# Nanobody variants against a surface-adhesin protein E-like domain

An arginine on a loop marks this site on the surface-adhesin protein E-like domain-containing protein from Burkholderiales. The site also includes several glutamates and strands bearing aromatic and aliphatic side chains. Every structure and binding effect below is a computed estimate, presumably reasonable but never measured.

Target sequence: MQVSFIFDTTMRPSRFSVVAFVLTSLMAWAAPASAEWSELVKEEEATYYFDKEAVMPVHVSRYAWVLTDLPKGEKTPTGENYKSMMLRVRMYCKNDTVVRLSVSYFDKQMGKGKEVASDDVHEWRPREYPIRPNTYLAALKKEVCGGSKAASG

Starting nanobody: QVQLQESGGGLVQAGGSLRLSCTTSGFLSSNSLISWFRQAPGEEREFVGEIRWSSGSTRYADSVKGRFTISRDNAKNTFYLQMNSLKTEDTAVYYCARLVYHFADFPGENPDPWGQGTQVTVSS

In silico complex, binder last:
Amino acid sequence: MQVSFIFDTTMRPSRFSVVAFVLTSLMAWAAPASAEWSELVKEEEATYYFDKEAVMPVHVSRYAWVLTDLPKGEKTPTGENYKSMMLRVRMYCKNDTVVRLSVSYFDKQMGKGKEVASDDVHEWRPREYPIRPNTYLAALKKEVCGGSKAASG
Amino acid sequence: QVQLQESGGGLVQAGGSLRLSCTTSGFLSSNSLISWFRQAPGEEREFVGEIRWSSGSTRYADSVKGRFTISRDNAKNTFYLQMNSLKTEDTAVYYCARLVYHFADFPGENPDPWGQGTQVTVSS
Repeated sequence: MQVSFIFDTTMRPSRFSVVAFVLTSLMAWAAPASAEWSELVKEEEATYYFDKEAVMPVHVSRYAWVLTDLPKGEKTPTGENYKSMMLRVRMYCKNDTVVRLSVSYFDKQMGKGKEVASDDVHEWRPREYPIRPNTYLAALKKEVCGGSKAASG
Repeated sequence: QVQLQESGGGLVQAGGSLRLSCTTSGFLSSNSLISWFRQAPGEEREFVGEIRWSSGSTRYADSVKGRFTISRDNAKNTFYLQMNSLKTEDTAVYYCARLVYHFADFPGENPDPWGQGTQVTVSS
């Protein structure tokens, strides 16, 4: 069974209006469209960033956005050209695991241009993957798990 | 899409060696990884090792470091997993996959299809 997330070309500002407009009509001001990307890892073919201001603590987990920038570009499996992608993850700081929630592909670098493809998690209970050492996810964990104890439930 | 076919599996005694092959039938981009995974009966598929297409850099799971080596032959569009000093716990179906570099940590989410796998059985 599929866990659905609303994920489309303008997911940052407009997605929150339906769910939160009763109590949090100001949720729209938190749109990450003007995100300041913080560099996580720079590699030869890719640079990884996260949006420090958009990290959302939920108990011992963290929701975060990772931008992957690909100056040389890549093709999706269905053939669309893209030069950047945004990945939404839920990181479980206690278990050292991560879930991929969504991905969006953009035809220009740094999340610019048009969204040419997207995909959301398709399973009722998304699969948790171990966070492998020396990866951009390990760097993300250090940034989002190591700096906070405040969201403990 | 990249299609992959594993071959070279078989029965081997503990302490022996075996070389698996992974033949690709599509173009590999600079962001491609060829990754080896294995799955023992009743267990989840686990990472074994990978080679980055652009640089040839390799990375291995701790359980196989020093025993397994990945290489490639660009002229034959083939990647190899050389397995030395095999142990009974290496018994599994071995899969190769082409992963886009940023999906290597989410192998079930990778958009390219998996191969059918090749059985490796290590007897004591």

Each design mutated the reference, meaning the best binder so far. Numbering is sequential along each chain and follows no antibody scheme.

## Glu109→Lys

This mutation reversed a charge in CDR3, the third binding loop. The starting nanobody had no reliable pose, so the contacts of Glu109 were unknown. Adding lysine was predicted to weaken binding. The pose stayed uncertain and offered no explanation.

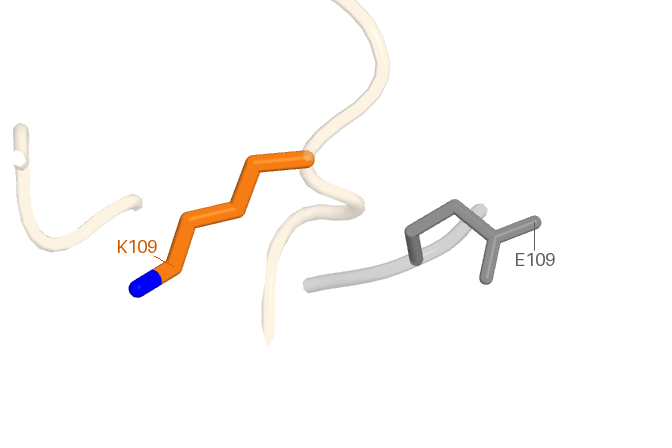
Glu109→Lys, with the old binder overlaid on the new pose, the old side chain gray and the new orange; target residues, blue elsewhere, are too distant to appear. The close-ups each come from a single predicted structure, whose polar contacts are dashed; the description keeps to bonds found in a majority of the models.

## Phe106→Val

A CDR3 ring with no assignable partners gave way to a small branched side chain. The valine form performed worse than the reference in the prediction. Neither could be placed confidently, leaving the cause open.

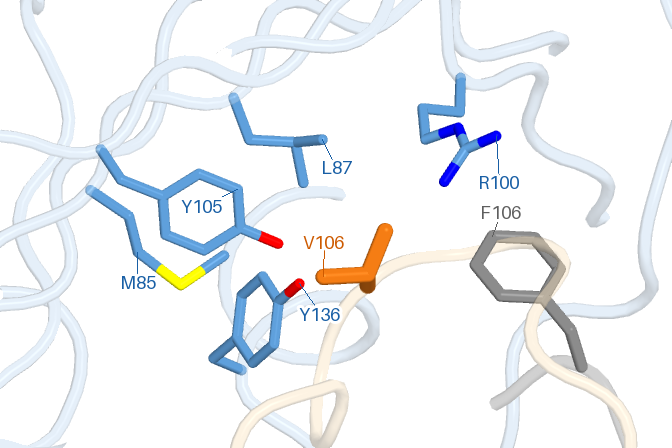
Phe106→Val, with the old binder overlaid on the new pose near target Met85, Leu87 and Arg100.

## Val100→Leu

Next came CDR3 Val100, its contacts likewise unknown. With leucine, predicted binding improved greatly, and this design became the reference. A credible pose emerged, with Leu100 against target Glu74. The longer side chain may have reached that glutamate's nonpolar stem more easily.

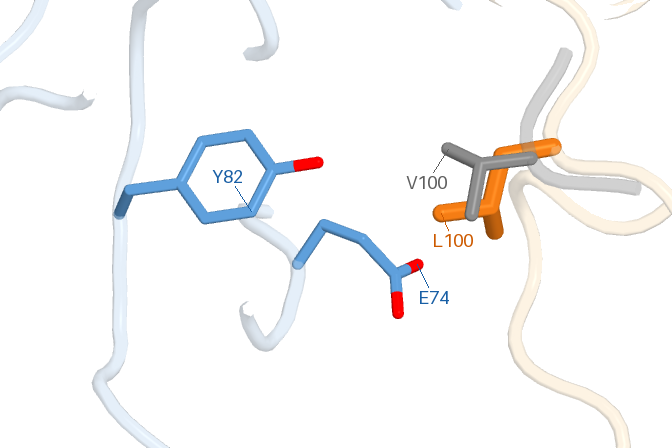
Val100→Leu beside target Glu74 and Tyr82.

## Pro111→Gly

Pro111 in CDR3 rested against target Pro77. Introducing glycine was expected to tighten binding, and the mutation was kept. Gly111 only grazed Pro77, but its neighbours rearranged. Binder Glu109 traded a salt bridge with target Arg100 for a hydrogen bond to target Tyr129, replacing one from the binder's Gly108 backbone, while binder Asn110 bonded to Arg100. Glycine's flexibility probably let the loop settle differently.

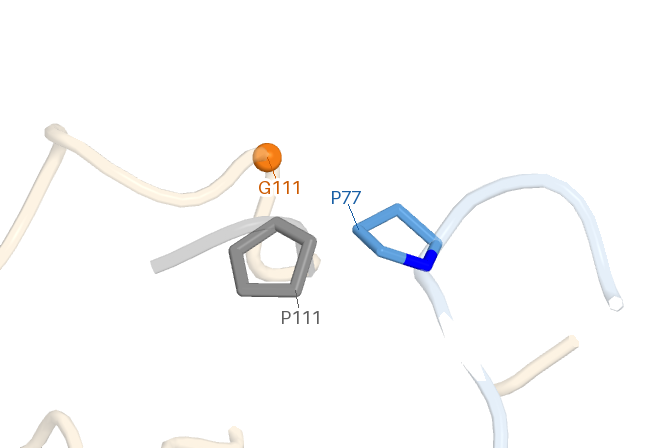
Pro111→Gly beside target Pro77.

## Glu109→Val

Glu109 now lay against target Arg100 and Tyr129, hydrogen-bonding to the latter. The valine form was computed to bind less well than the reference. It retained the packing but lost the bond, suggesting that a hydrogen-bond acceptor was useful here.

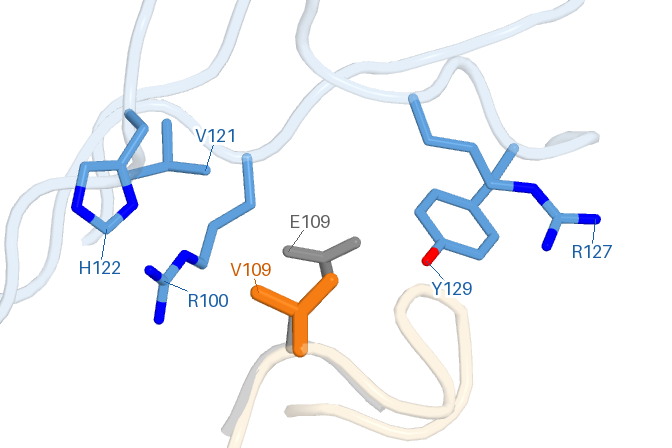
Glu109→Val near target Arg100, Arg127 and Tyr129.

## His102→Tyr

His102 in CDR3 nestled among target Tyr48, Thr68, Leu70 and Met85, hydrogen-bonding to target Tyr82 and, through its backbone, Tyr136. With tyrosine, predicted binding held, and histidine stayed. All those contacts persisted, so either polar ring apparently suited the pocket.

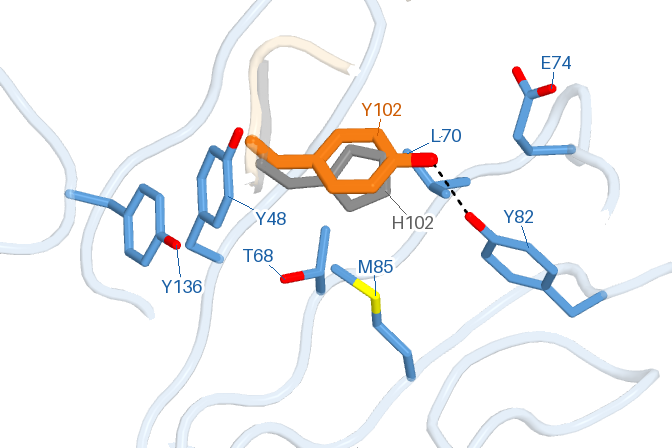
His102→Tyr among target Tyr48, Leu70, Tyr82, Met85 and Tyr136.

## Ser30→Phe

Ser30 in CDR1 hydrogen-bonded to target Glu45. Adding phenylalanine was predicted to make little difference, and it was not kept. The ring lay against target Glu44, Glu45 and Lys72, while binder Arg52 and Ser54 took up polar contacts with Glu45, perhaps offsetting the lost bond.

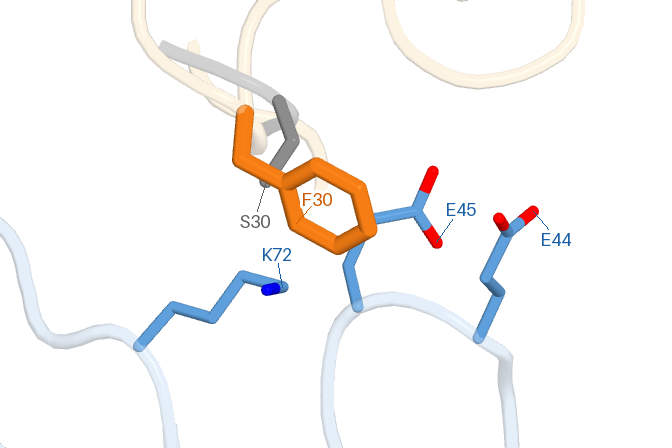
Ser30→Phe beside target Glu44, Glu45 and Lys72.

## Asp105→Thr

Asp105 in CDR3 formed a salt bridge with the target's loop arginine, Arg132, and touched target Leu137. The modelled threonine form performed far worse than the reference. Thr105 found no stable partner, and the pose shifted, with binder Arg52 switching from target Glu43 to Glu45. The charge pair had probably anchored the loop, a job a neutral side chain could not take over.

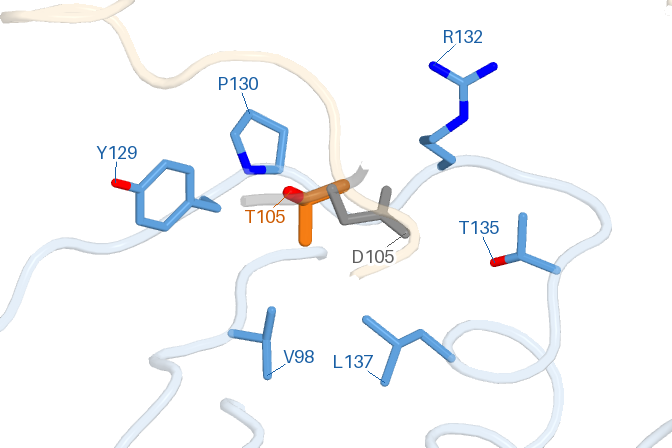
Asp105→Thr near target Arg132 and Leu137.

## Tyr101→Val

Tyr101 in CDR3 leaned on target Glu43. The predicted consequence of valine was improved binding, making this the reference. Val101 sat against target Glu45, which gained a salt bridge from binder Arg52 and a hydrogen bond from binder Ser54 while losing one from Ser30. Removing the bulky ring may have helped CDR2 engage this acidic loop.

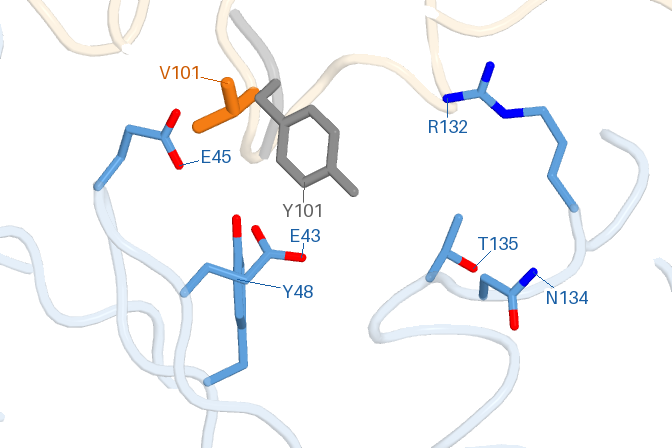
Tyr101→Val near target Glu43, Glu45 and Tyr48.

## Ala104→Trp

Ala104 in CDR3 just brushed target Arg132. Installing tryptophan was expected to weaken binding greatly. The indole pressed against Arg132, but the pose moved, breaking the salt bridges from binder Asp105 to Arg132 and from binder Arg52 to target Glu43. There was apparently too little room for so large a ring.

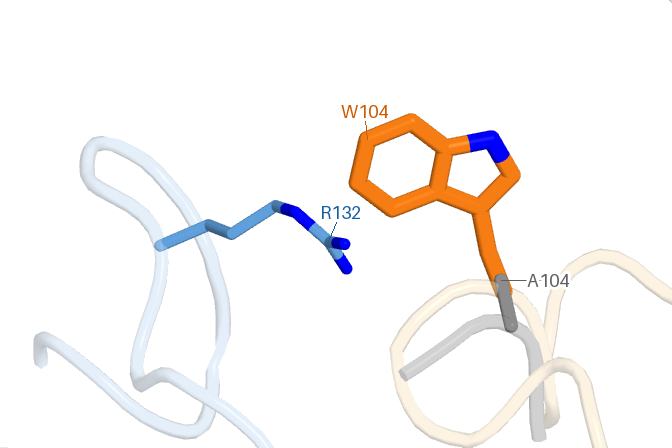
Ala104→Trp beside target Arg132.

## Asn31→Asp

Asn31 in CDR1 hydrogen-bonded to target Glu74 and the backbone of target Gly73. The aspartate form fell below the reference in predicted binding. Asp31 made only glancing contact with target Glu45, which lost binder Arg52, Ser54 and Val101 as partners and regained Ser30. A negative charge among glutamates probably caused repulsion.

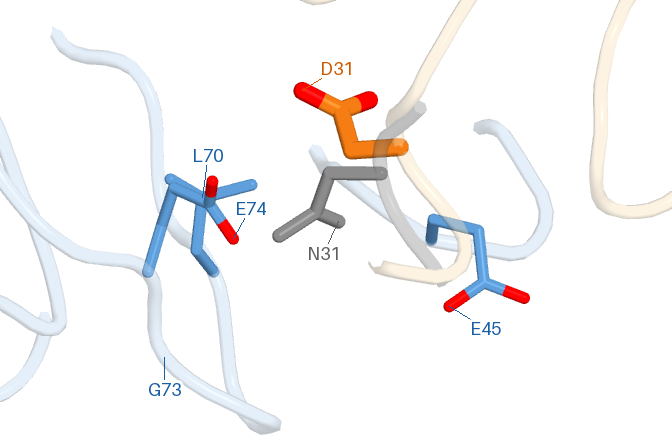
Asn31→Asp near target Glu45, Gly73 and Glu74.

## Leu100→Pro

Leu100 rested on target Glu74. With proline in its place, computed binding worsened. Pro100 scarcely reached Glu74, and binder Asn31 lost its hydrogen bonds, although binder Arg98 gained a salt bridge to that glutamate. Proline's short reach and constrained backbone plausibly spoiled the fit.

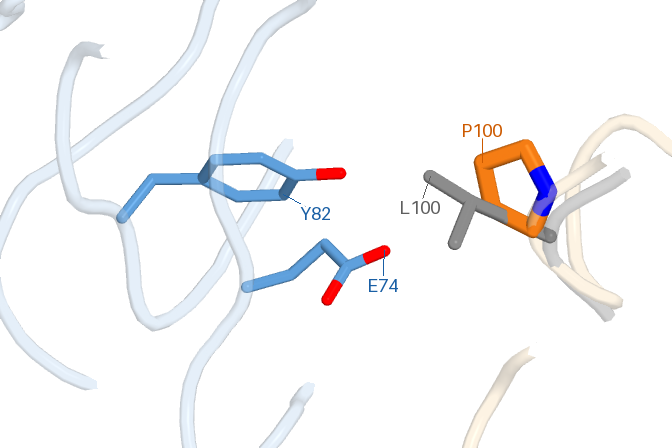
Leu100→Pro beside target Glu74 and Tyr82.

## Ser30→Thr

By now Ser30 only skimmed target Glu45 and Lys72. Substituting threonine was predicted to leave binding much the same, so serine stayed. Thr30 settled against Lys72, a contact that seemed to add little.

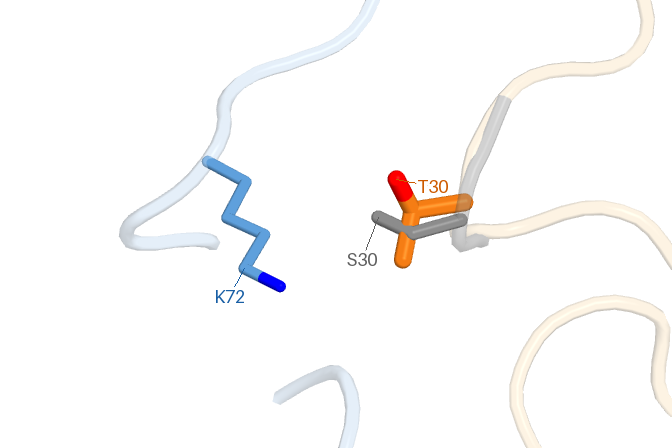
Ser30→Thr beside target Lys72.

## Asn31→Ala

This mutation removed the amide that bonded to target Gly73 and Glu74. The alanine form was modelled on a par with the reference and was not adopted. Ala31 only brushed target Glu45 and Glu74. The hydrogen bonds therefore seemed dispensable, supporting charge as the trouble with aspartate.

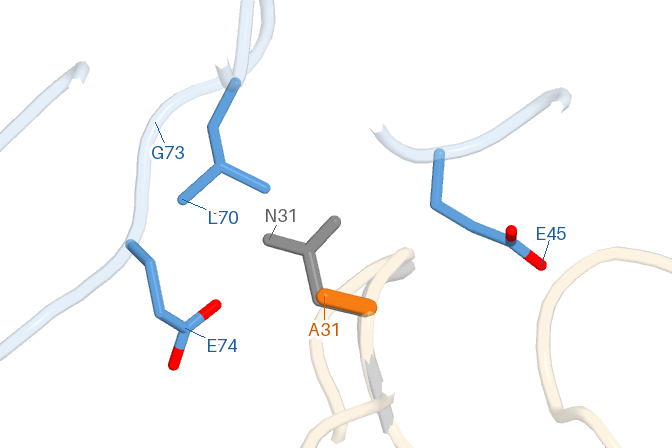
Asn31→Ala near target Glu45, Gly73 and Glu74.

## Phe106→Gln

In the reference, Phe106 lay against target Val98, Arg100, Tyr129 and Leu137. With glutamine, predicted binding worsened sharply. Gln106 kept Arg100 and Tyr129 but lost the aliphatic partners, and a new backbone hydrogen bond from binder Ala104 to target Arg132 did not compensate. Since valine had also fared worse, this patch probably needed both size and hydrophobicity.

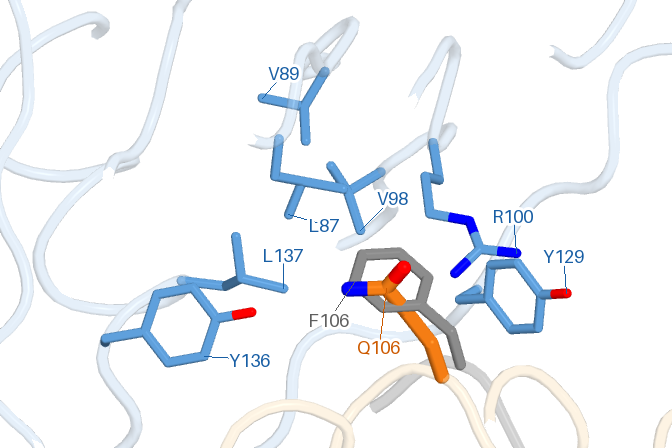
Phe106→Gln among target Val98, Arg100, Tyr129 and Leu137.

## Glu109→Asp

Glu109 hydrogen-bonded to target Tyr129 and, through its backbone, to target Arg100. Shortening it to aspartate was expected to change binding little, and glutamate remained. Asp109 lost the Arg100 bond but kept Tyr129, which also bonded to the binder's Gly108 backbone. Either carboxylate apparently served, unlike valine or lysine.

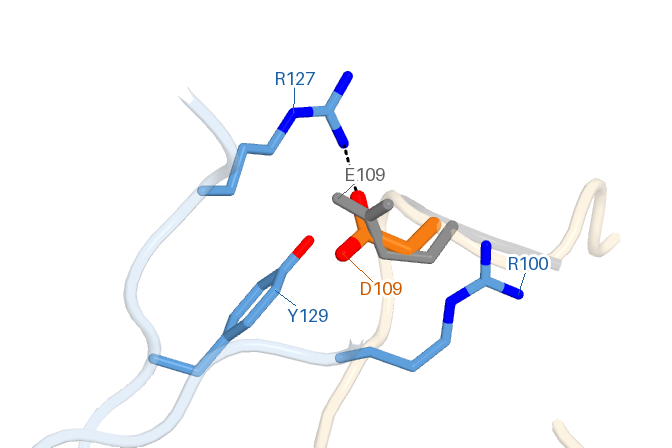
Glu109→Asp near target Arg100, Arg127 and Tyr129.

## Asn110→Thr

Asn110 in CDR3 now had only faint contact with target Pro77 and Arg100. The threonine form roughly matched the reference in the prediction and was not retained. Thr110 was equally detached, suggesting a peripheral position.

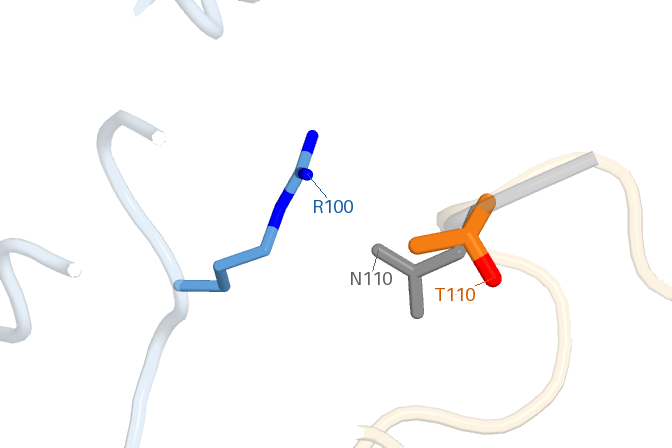
Asn110→Thr beside target Arg100.

## Val100→Leu/Tyr101→Val/Pro111→Gly

The best design carried these three CDR3 mutations. It had a confidently modelled interface and was predicted to bind far better than the start.

Final sequence: QVQLQESGGGLVQAGGSLRLSCTTSGFLSSNSLISWFRQAPGEEREFVGEIRWSSGSTRYADSVKGRFTISRDNAKNTFYLQMNSLKTEDTAVYYCARLLVHFADFPGENGDPWGQGTQVTVSS

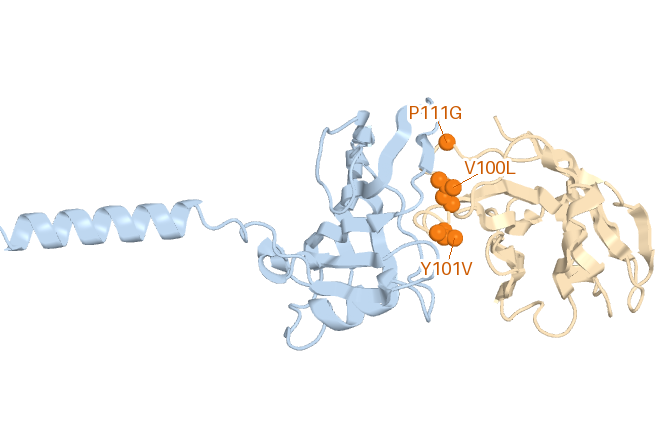
The final complex, with the target pale blue, the binder pale orange and the mutated side chains as orange spheres.

## What this target wants

The predictions favored an interface carried by CDR3. The strongest evidence supported an acid at binder position 105, facing target Arg132, and a large hydrophobic ring at 106, against target Val98 and Leu137. They also favored leucine at binder position 100, compact valine at 101, a polar ring at 102, a small residue at 104, either acid at 109 and glycine at 111.

Other modelled contacts were never tested by mutation. Binder Phe103 lay against target Met85, Val103 and Tyr105. Salt bridges joined binder Arg52 to target Glu43 and Glu45, binder Glu50 to target Arg132, and binder Glu44 to target Arg127.

Binder positions 30 and 110 tolerated the substitutions tried, and 31 accepted alanine. The predictions argued against an acid at 31, proline at 100, bulk at 104, a smaller or polar residue at 106, and losing the carboxylate at 105 or 109.